The target is an SCO family protein from Pseudomonadota.

Target sequence: MMAEKAKEGNVHVQIHDEVLRDQDGREVRFKRDILDDRVVVMDFVYTTCTTVCPVLTALMKKLQDRLGERLGKDVFLVSVTVDPVHDTPSKLKAYASRHGAKAGWIWLTGEKHRVDKVLKGLGAYSADYTQHPAMVLVGDAGSGEWKRFYGFPSIDQIEKAVEALLAKRGQ

Starting nanobody, numbered sequentially along the chain: QVQLVESGGGLVQAGGSLRLSCAASGSIDSLGVYGWYRQAPGKQRELVAAIYDEELIIYADSVKGRFTLSRDNAKNTVYLQMNSLKPEDTAVYYCNVMAEEQYWGQGTQVTVSS

Predicted complex (target, then binder):
């Protein structure tokens, strides 16, 4: 039984290189430190979500396991909170640990106006964060190539997008 | 559009079992992630179990080992087998399908008496 193919499309996003904080409390530049020189798979969650976020986070965990040693080298997982006021670095770290996140899976929060600006550029902002639709972005900030999946893409869909981007980087 | 019909709820004594069914119908050509969610009075709706595909089935910690989610592709139906039921399992159980949009059933009441 295969998961339903999620709606996907190539998208243009605007990357705002805001200063955010990772799950360890380190200041990081969203483009320069997180996105550049790598392929990323990005989702959008908040730690108090008891419905769609656990399902999306389980998808990311399975992808982590499938990526194996490639995770943290040319491919990174990135989870950005849509509720940065509540989701402090320590709350994100606790959530990440509970869900089995390993090195190469980065969790981002920060000052609300900075996180909101990043989310708006990615097309992932909602004024009411509890109404945020499930989505996954797969992309390469260097080439500007991004693919958006609404809902819950299959792991095979994500891996295919990742491999296509990696192949282009090796050229 | 997708219509979801839950069935199988009811009143059961603690330690008992129930089997919930959710049949999906409508004009959707393919279906996304099926899930069961529950909501007790005064509490927020929470995930109980979801099935992505054969390789990925998710359970809430509170039900792991007691509940089993399965899917019958031919009938476009998912089942939640609930064993060793506890009073804390009392809630309205909702079927959910996430495709391009989310679809919810109307809910079925499960009441576990002590």
């Amino acid at each position: 039984m295969m998961a339903e193919k999620a709606k996907e499309g190539n998208v243009h996003v605007q990357i705002h290189d805001e200063v955010l904080r990772d799950q360890d409390g380190r200041e990081v530049r969203f483009k320069r430190d997180i996105l550049d020189d790598r392929v990323v798979v990005m989702d959008f969650v908040y730690t108090t979500c008891t419905t769609v976020c656990p399902v999306l986070t389980a998808l990311m965990k399975k992808l982590q396991d499938r990526l194996g040693e490639r995770l943290g080298k040319d491919v990174f997982l990135v989870s950005v909170t849509v509720d940065p006021v509540h989701d402090t670095p320590s709350k994100l770290k606790a959530y990440a640990s509970r869900h089995g996140a390993k090195a190469g899976w980065i969790w981002l929060t920060g000052e609300k106006h900075r996180v909101d600006k990043v989310l708006k550029g990615l097309g992932a902002y909602s004024a009411d964060y509890t109404q945020h639709p499930a989505m996954v972005l797969v992309g390469d900030a260097g080439s500007g190539e991004w693919k958006r999946f609404y809902g819950f893409p299959s792991i095979d869909q994500i891996e295919k997008a990742v491999e296509a981007l990696l192949a282009k980087r090796g050229q | 559009q997708v219509q979801l019909v839950e069935s199988g709820g009811g009143l059961v004594q603690a330690g008992g079992s129930l089997r919930l069914s959710c049949a999906a119908s409508g004009s959707i050509d393919s279906l996304g992630v099926y899930g069961w969610y529950r909501q007790a009075p005064g509490k927020q709706r929470e995930l109980v179990a979801a099935i992505y595909d054969e390789e990925l089935i998710i359970y809430a910690d509170s039900v792991k080992g007691r509940f089993t989610l399965s899917r019958d592709n031919a009938k476009n139906t998912v089942y939640l087998q609930m064993n060793s039921l506890k009073p804390e399992d009392t809630a309205v159980y909702y079927c959910n399908v996430m495709a391009e949009e989310q679809y919810w059933g109307q809910g079925t009441q499960v009441t576990v008496s002590s």

All the structures and binding outcomes here come from prediction, and none has been measured.

## Candidate 1: D53M/M98I

The nanobody mutations D53M/M98I are strongly disfavored by the calculation. In the starting design, D53 in CDR2 only grazes target M1, while M98 in CDR3 rests against target F152. The candidate yields no reliable bound structure, so its contacts cannot be read and neither mutation can be singled out. The starting design remains the current lead.

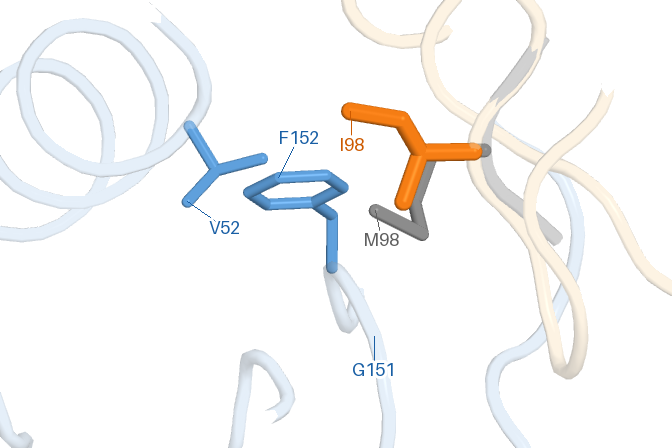
M98I near target V52, G151 and F152, with the variant laid onto the earlier pose; the old side chain is gray, the new one orange and the target blue. These views use one predicted model apiece and draw its polar contacts as dashes; only those that persist from model to model count as bonds in the text.

## Candidate 2: E55D

E55D leaves predicted stability about the same and is not kept. In CDR2, E55 forms a salt bridge with R66 on a target helix. The shorter aspartate makes no consistent contact, while neighboring L56 gains one with target A58. Either the bridge contributes little or the new contact offsets its loss.

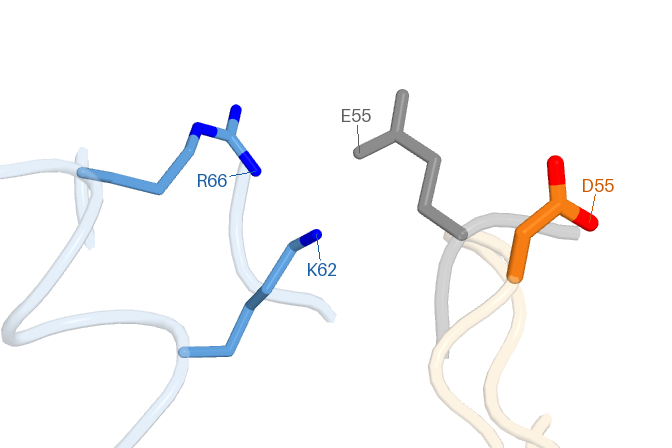
E55D with target K62 and R66.

## Candidate 3: D53N

The calculation is indifferent to D53N, so the current lead stays. The residue trades a glancing contact with target M1 for one with target S154. Elsewhere, binder L31 and I58 gain contacts with target K5 and V55, but binder Y52 loses V55 and binder E55 approaches the like charge of target D156. These changes may cancel out.

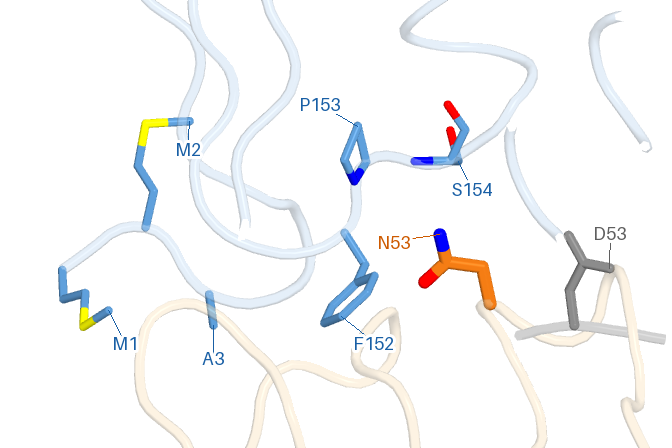
D53N with target M1, M2, A3, F152, P153 and S154.

## Candidate 4: L31I/D53E

L31I/D53E is neither favored nor disfavored by the calculation and is set aside. In CDR1, L31 brushes target A3 and E4, whereas isoleucine finds no lasting partner. The longer E53 reaches target S154, and binder Y52 again loses target V55. Both mutated residues start at the fringe of the interface, which may explain the tolerance.

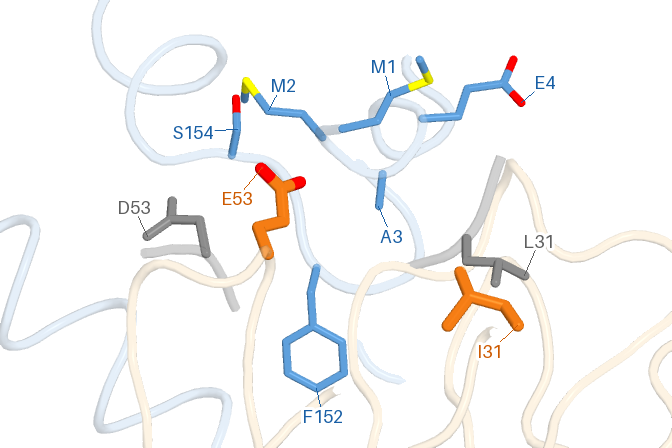
L31I/D53E with target M1, M2, A3, E4, F152 and S154.

## Candidate 5: S30V/Y52V

Predicted stability hardly moves with S30V/Y52V, and the current lead stands. Position 30 in CDR1 loses a faint contact with target E4. In CDR2, Y52 lies against target V55, L59 and F152 and hydrogen bonds to the P153 backbone, while valine only skims V55 and L59. Binder I58 picks up target V55, and framework Q44 loses target T50. The contacts do not explain why losing the tyrosine costs so little.

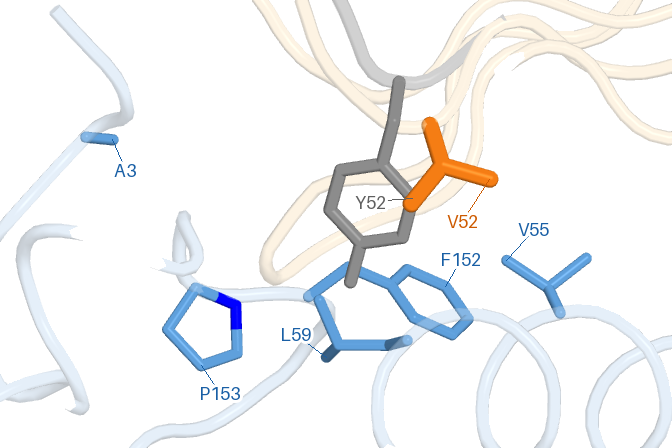
Y52V with target A3, V55, L59, F152 and P153.

## Candidate 6: L31D/E55Y

L31D/E55Y is predicted to destabilize the complex and is dropped. D31 lightly touches target Q157 instead of A3 and E4, and Y55 replaces the salt bridge to target R66 with a slight contact to K62. The binding pose shifts, and binder Q44 leaves target T50. Since E55D also loses the bridge without a penalty, the new charge at 31 or the bulk at 55 may matter more.

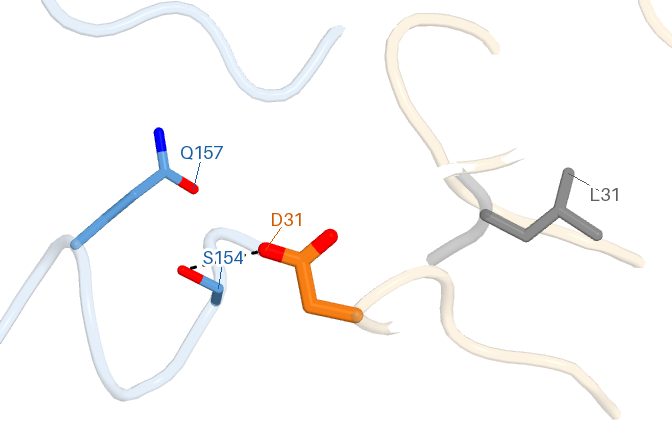
L31D with target S154 and Q157, the old binder laid onto the new pose.

## Candidate 7: Y52F/I58R

The calculation strongly disfavors Y52F/I58R, which is discarded. Phenylalanine lacks the hydroxyl that lets Y52 bond to the target P153 backbone, and arginine puts a long, charged side chain where I58, in CDR2, meets target A58. No dependable pose emerges. The earlier tolerance of valine at 52 casts suspicion on the arginine, but neither mutation is tested alone.

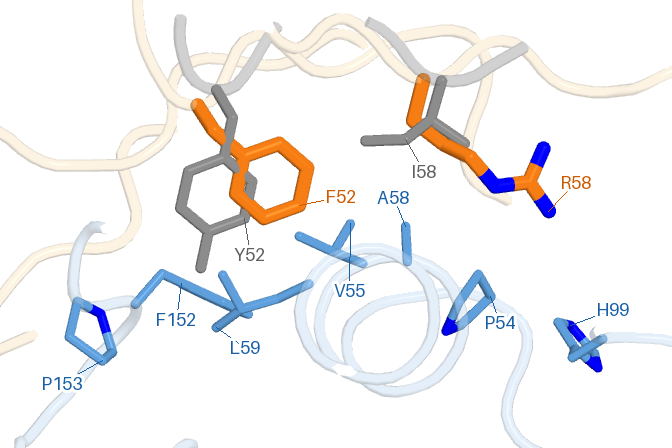
Y52F/I58R with target P54, V55, A58, L59, H99, F152 and P153.

## Candidate 8: S30A/E55D

S30A/E55D is essentially neutral in the calculation and is not carried forward. A30 gives up the light touch on target E4, and D55 exchanges the salt bridge to target R66 for a hydrogen bond from its own backbone to target K62. Binder Y52 gains a backbone hydrogen bond to target K5, and binder E100 a salt bridge with K7. Extra polar contacts do not guarantee a gain, perhaps because they compete with water.

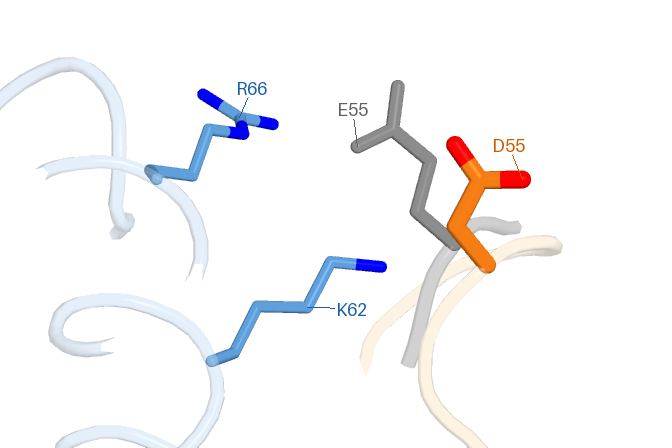
E55D with target K62 and R66.

## Candidate 9: Y52K/L56I

With Y52K/L56I, the complex is predicted to be about as stable as before, so the current lead is unchanged. K52 retains contact with target F152 and hydrogen bonds to its backbone, partly standing in for tyrosine. I56 settles against target L59, which L56 only brushes. Binder I58 gains target V55 and E100 pairs with target K7, while framework Q44 and L47 lose target T50 and V55. The gains plausibly balance the losses.

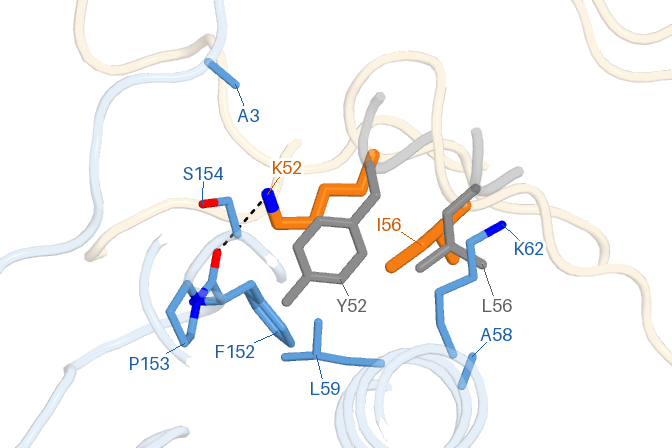
Y52K/L56I with target A3, A58, L59, K62, F152, P153 and S154.

## Candidate 10: A99L

A99L is predicted to stabilize the complex and becomes the current lead. In CDR3, A99 grazes target G151, and leucine extends that light contact to F152, while binder Q44 loses target T50. A larger nonpolar side chain may suit the edge of this hydrophobic patch, though such faint contacts do not fully explain the gain.

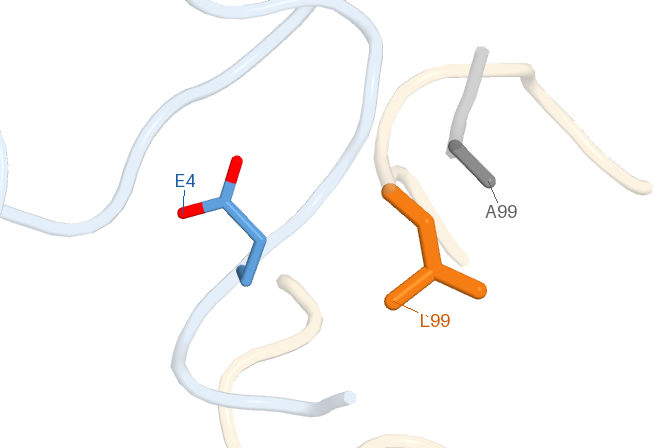
A99L with target E4.

## Candidate 11: M98K

Added to the A99L lead, M98K is predicted to destabilize the complex severely and is rejected. M98 nestles among target V52, V55 and F152, and with lysine no trustworthy pose is found. The side chains are similar in length, so the likely problem is burying a charge among nonpolar groups.

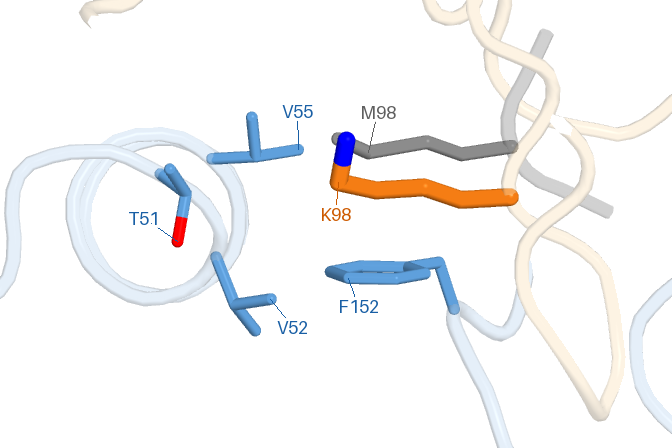
M98K with target T51, V52, V55 and F152.

## Candidate 12: V33P

V33P makes no appreciable difference to the calculation and is left out. Valine and proline at this CDR1 position both lean on target F152. Each is compact and nonpolar, which seems sufficient here.

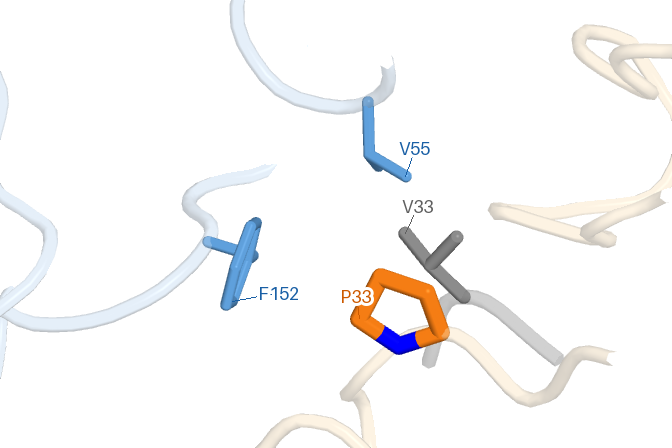
V33P with target V55 and F152.

## Candidate 13: I58V/E100V

I58V/E100V is strongly favored by the calculation and joins A99L in the current lead. V58 keeps the contact with target A58. In CDR3, E100 only skims target K7 and Y150, whereas V100 lies against E4, A6 and K7 and forms a backbone-to-backbone hydrogen bond with E4. Binder L99 now meets target E4 and K5, and the binder S27 backbone bonds to that of target A3.

Valine favors an extended backbone, which may help CDR3 align with the target's N-terminal segment. The new contacts point toward position 100, but the gain belongs to the pair, since neither mutation is isolated.

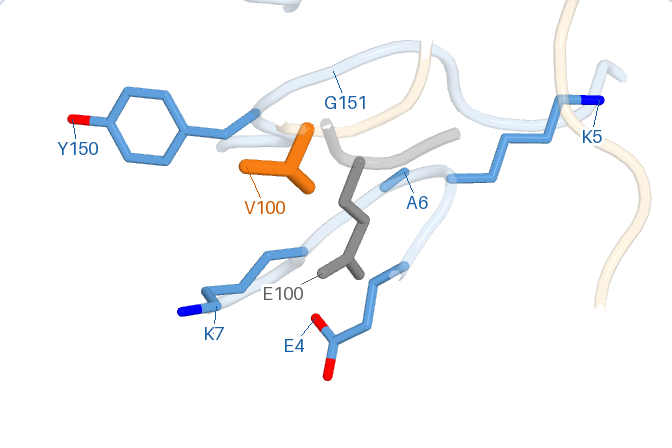
E100V with target E4, K5, A6, K7, Y150 and G151.

## Candidate 14: Y52I

The calculation disfavors Y52I, and tyrosine is retained. In the current lead, Y52 spans target V55, L59, F152 and P153 and hydrogen bonds to the backbones of F152 and P153. Isoleucine preserves only the V55 contact and the bond from its own backbone to target K5. Binder E55 also loses its salt bridge to target R66. Valine and lysine were tolerated alongside other mutations in the starting design, so the value of tyrosine probably depends on context.

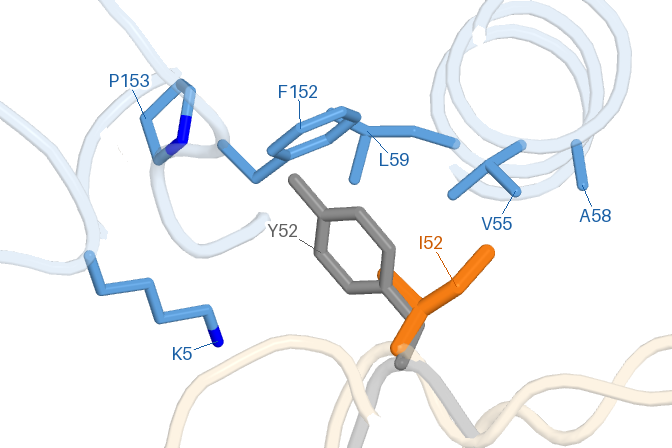
Y52I with target K5, V55, A58, L59, F152 and P153.

## Candidate 15: D53S

D53S has no clear effect on predicted stability and is not adopted. Neither aspartate nor serine holds a contact with the target. This agrees with the earlier tolerance of asparagine and glutamate at the position.

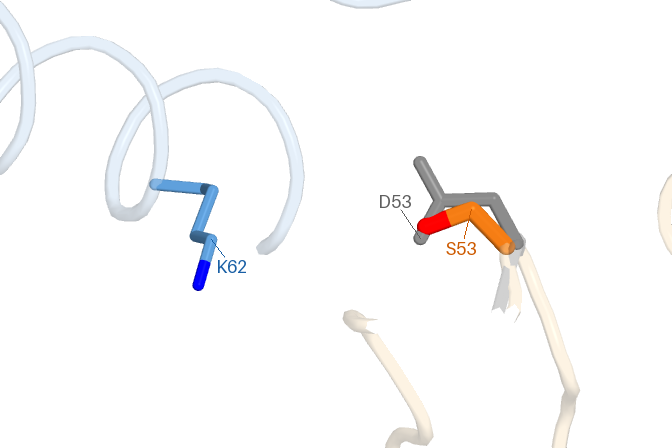
D53S with target K62.

## Candidate 16: V33F

A large destabilization is predicted for V33F, so the current lead keeps valine. Phenylalanine reaches target V55 as well as F152, and binder Y37, Y52 and L56 gain contacts with target T51, S154 and L59, respectively. However, Y52 loses target V55 and its backbone bond to K5, and binder S27 loses its bond to target A3. The ring appears to crowd Y52 and loosen the hold on the target's N-terminal segment.

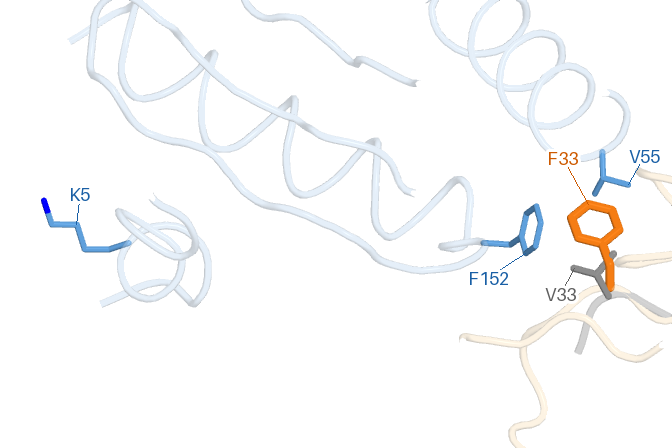
V33F with target K5, V55 and F152.

## Candidate 17: V33F/Q102M

V33F/Q102M is heavily disfavored by the calculation and is not kept. Position 102 in CDR3 only grazes target V52, as either glutamine or methionine. F33 again contacts target V55 and F152, while binder Y52 loses target K5, V55 and L59. New contacts from binder Y37, L47 and M98 to target T51, P54 and V55 do not compensate. V33F alone behaves similarly, making it the likely cause.

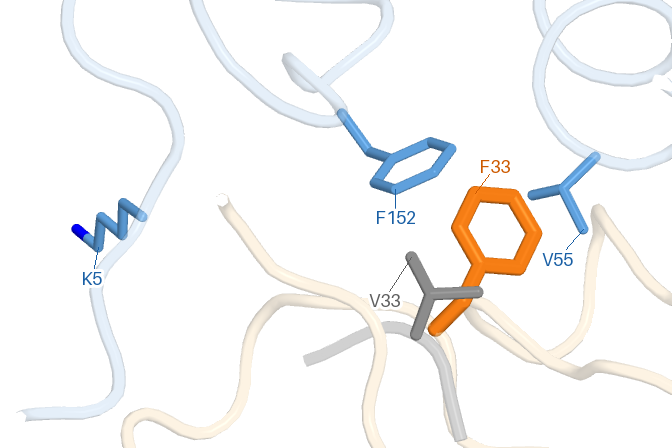
V33F with target K5, V55 and F152.

## What the predictions favor

The best design is candidate 13, carrying I58V/A99L/E100V. It is strongly favored over the starting nanobody, and its interface is predicted with confidence.

Final sequence: QVQLVESGGGLVQAGGSLRLSCAASGSIDSLGVYGWYRQAPGKQRELVAAIYDEELIVYADSVKGRFTLSRDNAKNTVYLQMNSLKPEDTAVYYCNVMLVEQYWGQGTQVTVSS

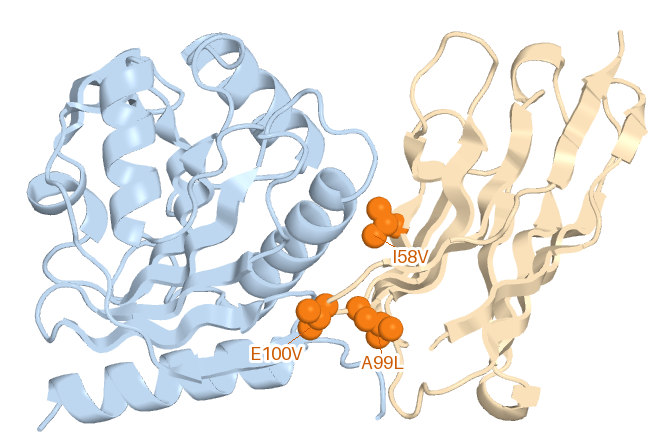
The final complex, with the target pale blue, the binder pale orange and the side chains that differ from the start as orange spheres.

The predictions favor nonpolar cover for the target patch formed by V52, V55, L59 and F152. On the binder, that means methionine at 98, a compact valine or proline at 33 and, in the final design, tyrosine at 52, which also bonds to the target backbone. A modest aliphatic residue at 58 suits target A58. Framework Y37, R45 and L47, never varied here, hold target T50, T51 and V55.

The largest predicted gain accompanies engagement of the target's N-terminal segment, with nonpolar L99 and V100 lying along E4 to K7 and backbone hydrogen bonds from binder S27, Y52 and V100. Binder E55 pairs with target K62 and R66, although aspartate was tolerated in the starting design. Positions 30 and 53 accept several replacements without benefit.

The calculation argues against lysine at 98, phenylalanine at 33 and isoleucine at 52. The pairs D53M/M98I, L31D/E55Y and Y52F/I58R are also disfavored, though the share of each mutation remains unresolved.